The binder covered a surface of a Paenibacillus N-acetyltransferase formed largely by loops, together with parts of the neighboring helices and strands. This surface mixed hydrophobic and aromatic side chains with acidic and basic ones.

Target sequence: MFISLQDRLEDPIVQELIEYATLPEQEYVLAALKEYKEQDAMTLYGFEDEEQLVALIGIEKQNQEVQIKHLAVLPENRLKGYGRGIISEMISSVKPEVVTAETDEEAVDFYRNIGFIVYSLGEKYPGVERFRCVFEIEEEE

Starting binder sequence: QIRAFVDNSGGSIDDFFPFVEEQFEQTDDPEEARDRVMSMLERRGLATPYMIRVADNVLNYLDEERRKQQ

In silico complex, binder last:
Amino acid sequence: MFISLQDRLEDPIVQELIEYATLPEQEYVLAALKEYKEQDAMTLYGFEDEEQLVALIGIEKQNQEVQIKHLAVLPENRLKGYGRGIISEMISSVKPEVVTAETDEEAVDFYRNIGFIVYSLGEKYPGVERFRCVFEIEEEE
Amino acid sequence: QIRAFVDNSGGSIDDFFPFVEEQFEQTDDPEEARDRVMSMLERRGLATPYMIRVADNVLNYLDEERRKQQ
């Protein structure tokens, strides 16, 4: 079940999940959660399976464009399609015209394989390549 | 099958660059900065070949830039 986490930002399971998408020090976890609490454009969603929160997606929305800021799946629930599934649920709920993500060479194939067009952003540091991933939603007629 | 642990859509990597930069700035000894970064990676189970390569590339770049400024 796809749900908003905006009233659960202090829940231990939410903090555990977002830690997988941040540096695993409490300072970085708390900073990320503060942005979702304080910035109207940023929303944290979760996916519950059998009443257990197993994944989250954090987005920033401006107009009809959504940027994925955080995406995490619990280790024991990975490779079961929850990452693709929560993106699909977010699109169905938020109904953006464009979804973007910025990622690295270890995660870029996940986005490519689910239909994002991938562009290189070059190397921020020598040998450290970043990517912009874009998914355009077409309107039904 | 091709899915890594976490898609960190810039999350952990975005935090990692400032963290490495901070460790580098806190000391004149590049090996001390490296030891601090690698200890964090090991403590958190993030010491994959990829993350180690990223850390080394960032630290080497910063060290070269600092030497140019001196």
């Amino acid at each position: 079940m796809f749900i908003s986490l905006q009233d659960r930002l202090e829940d231990p399971i939410v903090q555990e999940l977002i830690e997988y998408a941040t540096l695993p020090e409490q300072e970085y976890v708390l900073a990320a959660l503060k942005e979702y609490k304080e910035q109207d454009a940023m929303t944290l969603y979760g996916f519950e399976d059998e009443e257990q929160l197993v994944a989250l997606i954090g987005i920033e929305k401006q107009n009809q464009e959504v940027q994925i800021k955080h995406l995490a799946v619990l280790p024991e629930n990975r490779l079961k399609g929850y990452g693709r599934g929560i993106i699909s649920e977010m699109i169905s709920s938020v109904k953006p015209e464009v979804v973007t993500a910025e990622t690295d060479e270890e995660a870029v194939d996940f986005y490519r394989n689910i239909g994002f067009i991938v562009y290189s952003l070059g190397e921020k540091y020598p040998g450290v390549e970043r990517f912009r991933c874009v998914f355009e939603i077409e309107e039904e007629e | 099958q091709i899915r890594a642990f976490v898609d960190n859509s810039g999350g952990s990597i975005d935090d990692f660059f400032p963290f490495v930069e901070e460790q580098f700035e806190q000391t004149d000894d590049p090996e001390e900065a490296r030891d601090r970064v690698m200890s964090m990676l090991e403590r958190r189970g993030l010491a994959t070949p990829y993350m180690i390569r990223v850390a080394d590339n960032v630290l080497n770049y910063l060290d070269e830039e600092r030497r140019k400024q001196q």

The starting design was a 70-residue minibinder with a long N-terminal loop followed by three helices. In each trial, a script introduced mutations into the best design so far, called the parent, and the variant was compared with that parent. All structures and binding outcomes were computed, and none was measured by experiment. Mutations always refer to the binder.

## Trial 1

S9T+F16I+V54L+L62M reduced predicted binding. In the parent, binder residues S9, F16 and V54 rested against target I68, L23 and V128, respectively, while binder L62 only grazed target Y125. The variant could not be placed reliably on the target. Each mutation preserved the general chemistry of its side chain, which suggested a problem of shape, although no single position could be blamed.

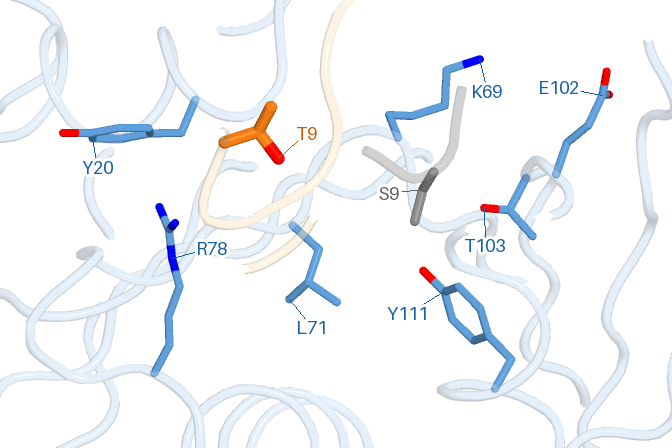
S9T near target K69, L71 and E102, with the variant laid onto the parent's pose; close-ups show the old side chain in gray, the new one in orange and target residues in blue. Each close-up shows one of several predicted models, with close polar atoms joined by dashes; the text goes by what most predictions agree on, which may be fewer bonds.

## Trial 2

With R44K+V54A+N57D+Y61S, predicted affinity fell sharply. Binder R44 and N57 had hydrogen-bonded to the backbone of target P24 and P126, respectively. Binder V54 had touched target V128, and binder Y61 had covered target Y125 and P126. No dependable binding mode emerged for the variant. Alanine and serine offer less packing surface, and aspartate lacks the hydrogen-bond donor of asparagine, so the third helix probably lost much of its hold.

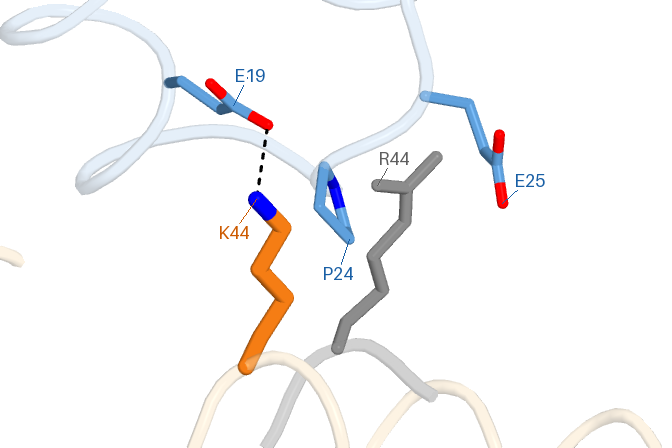
R44K beside target E19, P24 and E25.

## Trial 3

I2H+F5Y left predicted binding essentially unchanged, and the starting design remained the parent. Neither isoleucine nor histidine at binder position 2 made a lasting contact. Further along the loop, tyrosine lay against target R78 as phenylalanine had, so the added hydroxyl appeared to contribute little.

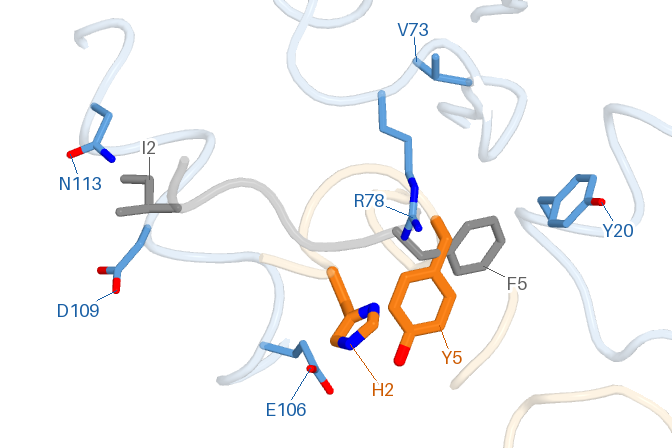
F5Y and I2H, with target residues including Y20, R78 and E106.

## Trial 4

V6A+R44H made the modelled interaction stronger, and both mutations were carried forward. In the binder's second helix, H44 kept the arginine's packing and backbone hydrogen bond with target P24, and added packing and a hydrogen bond with target E25. Binder position 6 traded faint contact with target Y20 and A21 for equally faint contact with A107. Elsewhere, binder R53 gained a hydrogen bond to the backbone of target G127. The compact, polar histidine ring plausibly suited the adjacent proline and glutamate, but its effect was not separated from that of V6A.

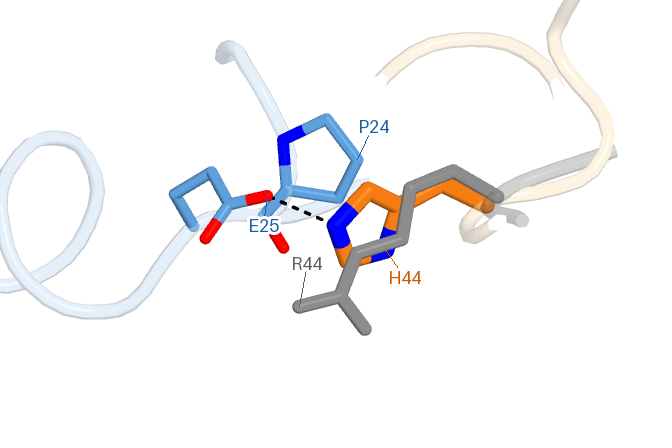
R44H beside target P24 and E25.

## Trial 5

Predicted affinity held about level after R3H+D7G, and the parent was kept. Binder R3 had formed a salt bridge with target E106, whereas histidine merely brushed target R78. Binder position 7 stayed marginal, moving from target Y20 toward K69, L71, E102 and R130. The salt bridge from this end of the loop therefore seemed dispensable.

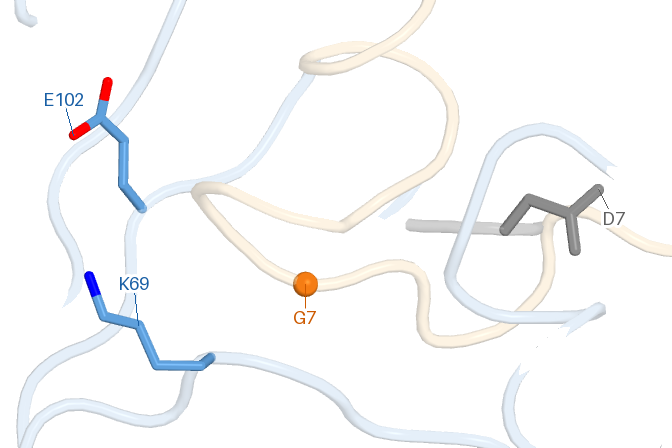
D7G near target K69 and E102, with the parent laid onto the new pose.

## Trial 6

D7E+F16Y produced no appreciable change in predicted binding and was not retained. The longer acidic side chain at binder position 7 formed a salt bridge with target R78, replacing a glancing contact with target Y20. In the binder's first helix, Y16 preserved the aromatic contact with target L23. The new charge pair may have gained little over the cost of shedding water.

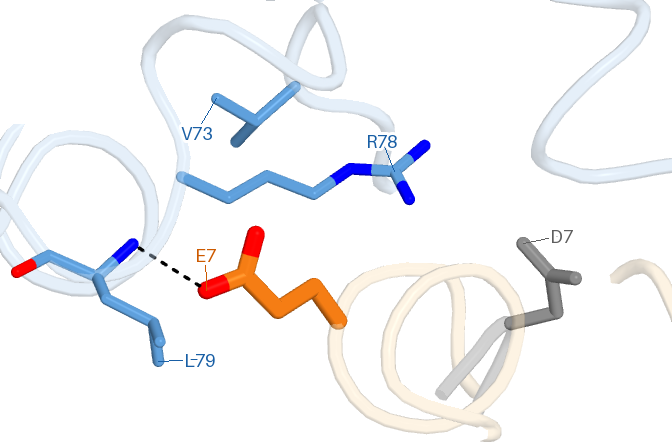
D7E near target V73, R78 and L79, with the parent laid onto the new pose.

## Trial 7

The modelled interaction got weaker with I13Q+F16R. Binder I13 had lain against target D104 and R130, and glutamine kept only the D104 contact. Binder R16 still reached target L23, but its neighbor D15 lost contact with target L23 and Y28. A charged side chain was probably a poorer partner for the leucine than an aromatic ring, although either mutation could have contributed.

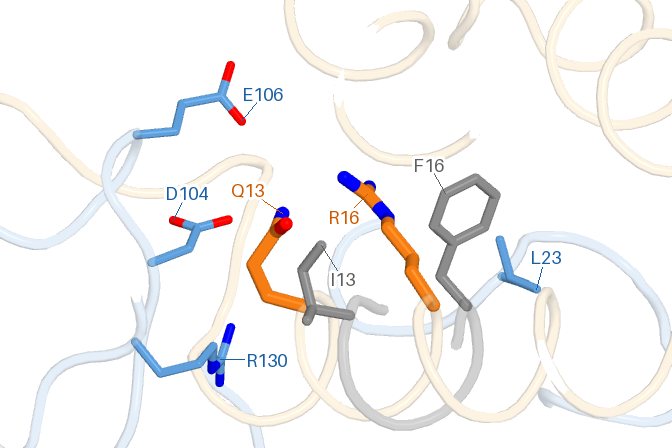
I13Q and F16R with target L23, D104, E106 and R130.

## Trial 8

H44I+Y50T lowered predicted affinity. Binder I44 still touched target P24 but lacked the histidine's hydrogen bonds to P24 and E25. In the third helix, binder Y50 had spanned target D104, E105 and E106, whereas threonine reached only E105. The binder settled differently: its loop found target R78, F110 and Y111, while binder S12, F16 and L46 lost their respective contacts with target A21, L23 and P24. The new contacts apparently could not make up for the lost hydrogen bonds and packing.

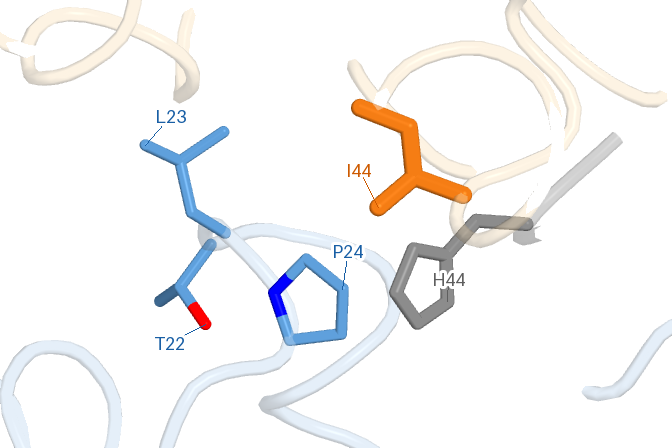
H44I beside target T22, L23 and P24, with the parent laid onto the new pose.

## Trial 9

After F5Y+V58I, the modelled interaction was about as strong as before, so the parent stayed. Binder position 5 still met target R78, and position 58 in the third helix still met target Y125. Binder F17 and E21 gained packing with target R130 and Y125, respectively, without evident benefit. Both conservative mutations seemed to be tolerated.

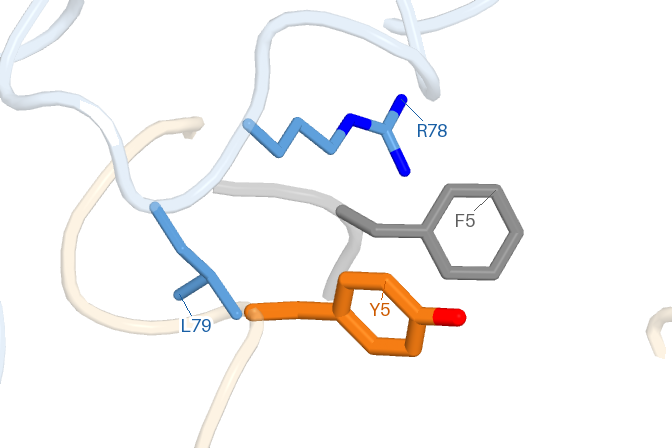
F5Y near target R78 and L79, with the parent laid onto the new pose.

## Trial 10

Predicted binding was reduced by R3K+D7E+G10A+L46F. The binder moved on the target, and its position 3 lost the salt bridge with target E106. Binder G10 had made a main-chain hydrogen bond with target E102, whereas alanine only skimmed nearby target residues, including L71 and Y111. Binder E7 lay against target L79, and binder F46 kept the leucine's contact with target P24. Because the same salt bridge had been lost harmlessly in trial 5, the loss of glycine's backbone freedom was a more plausible cause, though it was not tested alone.

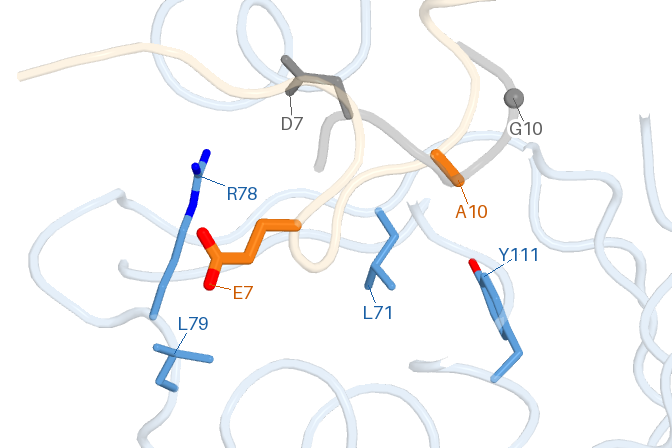
D7E and G10A with target L71, R78, L79 and Y111, with the parent laid onto the new pose.

## Trial 11

S9V+G11T+Y50I+V58S made the modelled interaction much weaker. Binder S9 and G11 had made only light contacts, while binder Y50 had covered target D104 to E106 and binder V58 had rested on target Y125. The variant's placement was too uncertain for its contacts to be read. Branched side chains may have restricted the loop, and the third helix gave up both an aromatic ring and a hydrophobic partner for the target's tyrosine.

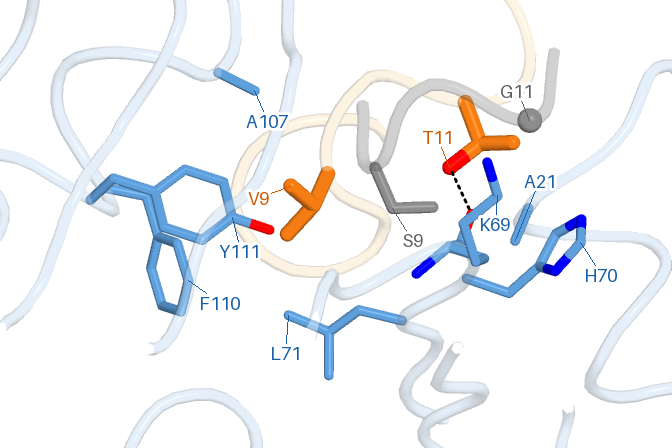
S9V and G11T with target residues including A21, K69, L71 and Y111.

## Trial 12

Predicted affinity fell with M40R+R53T. In the second helix, binder position 40 exchanged packing against target L23 for a salt bridge with target E25. The short binder T53 kept neither the arginine's salt bridge with target E105 nor its hydrogen bond to target G127. The binder also changed position, and its F16 left target L23. Uncovering that leucine may have cost more than the new charge pair returned.

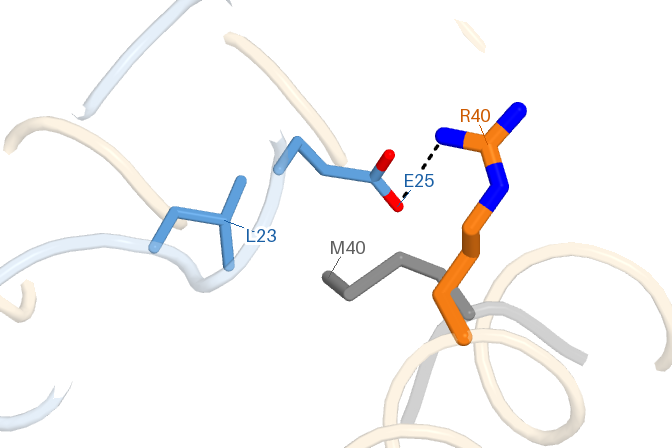
M40R beside target L23 and E25.

## Trial 13

D7E+R53K had little effect on predicted binding, and neither mutation was kept. Binder E7 found no consistent partner this time, in contrast to trial 6. Binder K53 maintained the salt bridge with target E105 but not the hydrogen bond to the backbone of target G127, suggesting that a long, positive side chain was sufficient in this parent.

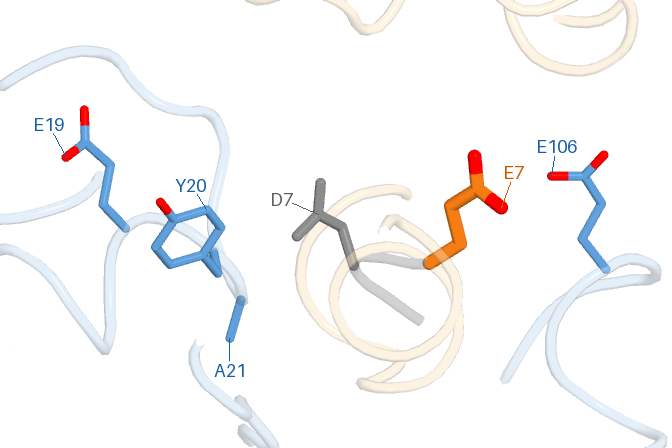
D7E with target E19, Y20, A21 and E106.

## Trial 14

With N8L+S12L+I13Q+F19Y, predicted affinity rose, and the variant became the parent. Binder N8 had scarcely reached target A107 and Y111. Leucine instead nestled against target L71 and F110, and its backbone hydrogen-bonded to target L71 and Y111. Binder L12 preserved the serine's contacts with target A21 and T22, while binder Q13 replaced packing against target D104 and R130 with a hydrogen bond to R130. Binder Y19 kept target L23 and added Y28, although binder H44 lost its packing with target E25.

Added hydrophobic and aromatic contact offered a reasonable explanation, but the gain belonged to the set as a whole. I13Q had also been part of the unfavorable pair in trial 7, which showed the risk of judging a mutation from one combination.

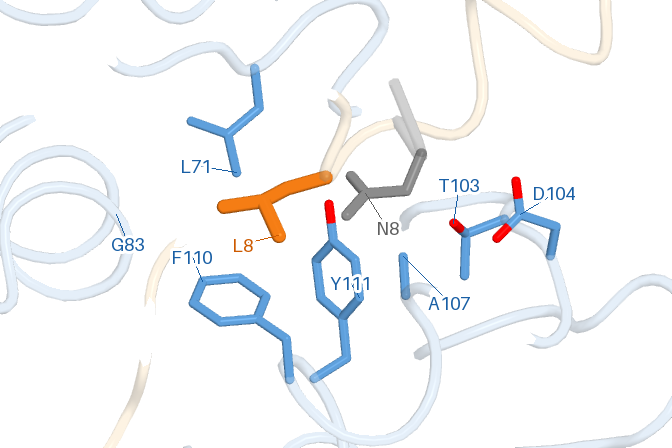
N8L among target residues including L71, F110 and Y111.

## Trial 15

Predicted binding was effectively unchanged by I2P+F17I, which was not carried forward. Binder position 2 lost a faint contact with target G81. In the first helix, binder F17 had spanned target K124, Y125 and V128, whereas isoleucine touched only Y125, and binder Q13 lost its hydrogen bond to target R130. New contacts from binder R3, F5 and A6 to target E19, R78 and P75, respectively, may have offset these losses.

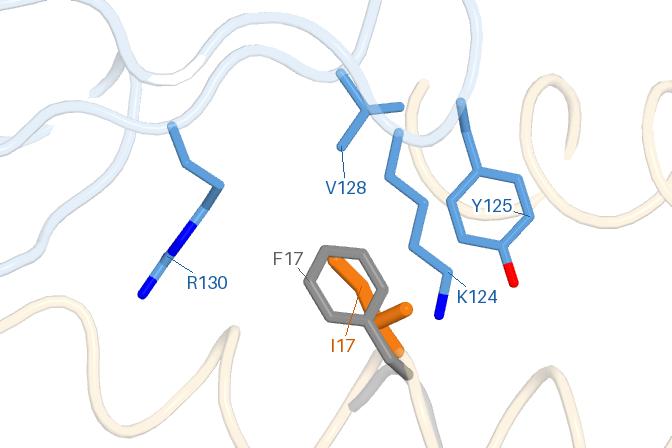
F17I beside target K124, Y125, V128 and R130.

## Trial 16

F5A+P18E improved predicted binding, giving a new parent. Binder F5 had by now been only loosely associated with target R78 and L79, and alanine sat against target E106 and A107 instead. In the altered arrangement, binder L8 met target R78, and the backbones of binder G10 and L12 hydrogen-bonded to target T103 and D104, respectively. Binder S9 gave up its contacts with target H70 and L71.

Binder position 18 only grazed target Y28 before and after, so its contacts explained little. The smaller alanine may have let the loop reseat, and removing proline may have favored the first helix, but the two effects were not separated.

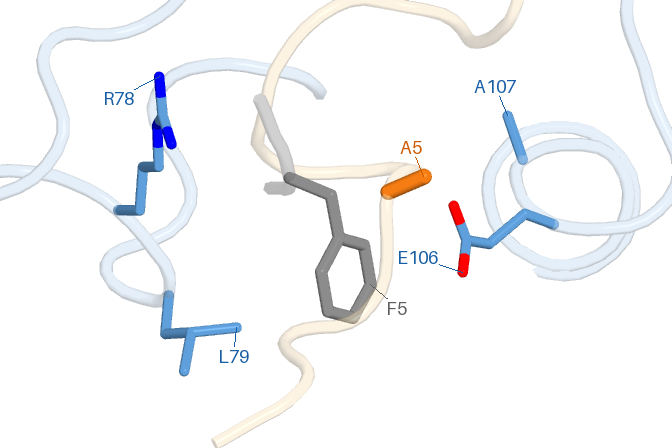
F5A with target R78, L79, E106 and A107.

## Trial 17

F16D+R43A+Y50M+V54L caused a large fall in predicted affinity. In the parent, binder F16 and V54 had rested on target L23 and V128, binder R43 had paired with target E25, and binder Y50 had hydrogen-bonded to target D104 while also touching E106. No reliable complex was obtained for the variant. A charge introduced beside the leucine, the loss of the salt bridge and the loss of the tyrosine could each have contributed, as could the bulkier residue at binder position 54.

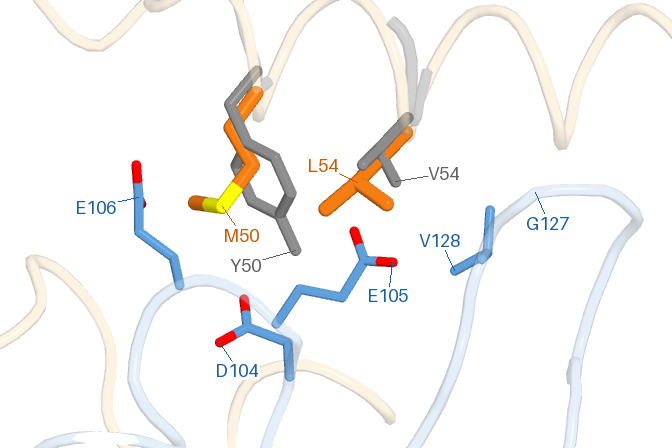
Y50M and V54L near target D104, E105, E106, G127 and V128, with the variant laid onto the parent's pose.

## Trial 18

The modelled interaction became far weaker with G10H+M40Y. Binder G10 had bonded to target T103 through its backbone. Histidine lay against target I68, L71 and T103 and hydrogen-bonded to the backbone of target L71 and E102, while binder Y40 kept the methionine's contacts with target L23 and E25. The binder was displaced: its L8 left target R78, and its L12 moved from target D104 to A21, T22 and L23. The contacts alone did not explain so large a loss, although the bulky histidine may have forced a less favorable loop conformation.

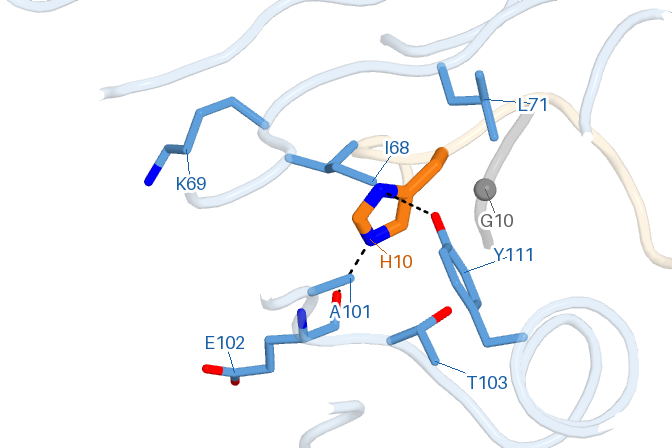
G10H among target residues including I68, L71, E102 and T103.

## Final design and interface preferences

The best design overall came from trial 16 and carried F5A+V6A+N8L+S12L+I13Q+P18E+F19Y+R44H. Its predicted binding was greatly improved over the start, and its interface was modelled with confidence.

Final binder sequence: QIRAAADLSGGLQDDFFEYVEEQFEQTDDPEEARDRVMSMLERHGLATPYMIRVADNVLNYLDEERRKQQ

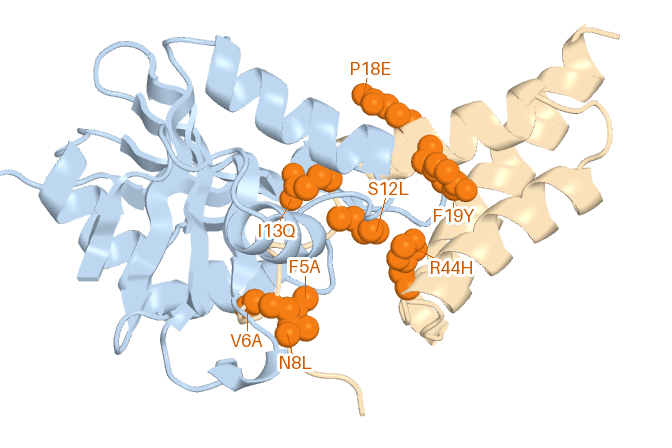
The final complex, with the target in pale blue, the binder in pale orange and side chains that differ from the start as orange spheres.

Around target L23 and P24, the predictions favored hydrophobic cover from binder F16, Y19, M40 and L46, with tyrosine also tolerated at position 16. Beside this patch, target E25 was matched by a positive charge at binder position 43 and a hydrogen-bonding histidine at 44. The target loop from K124 to V128 was met by nonpolar or aromatic side chains at binder positions 17, 54, 58 and 61, supported by hydrogen bonds from binder E21 and N57. Tyrosine at binder position 50 appeared to suit the acidic target stretch from D104 to E106, since every combination that replaced it lowered predicted affinity.

In the binder's N-terminal loop, the favored design had alanines at positions 5 and 6, leucines at 8 and 12, glycine at 10 and glutamine at 13, with much of the hydrogen bonding involving backbone atoms. The predictions argued against enlarging binder G10, placing a charge at binder positions 16 or 40, or trimming several contact residues of the third helix together, although each of these inferences rested on combined mutations. New salt bridges did not reliably raise predicted affinity. The predictions instead favored a binder that kept the target's hydrophobic patches covered while its own loop lay close enough to form backbone hydrogen bonds.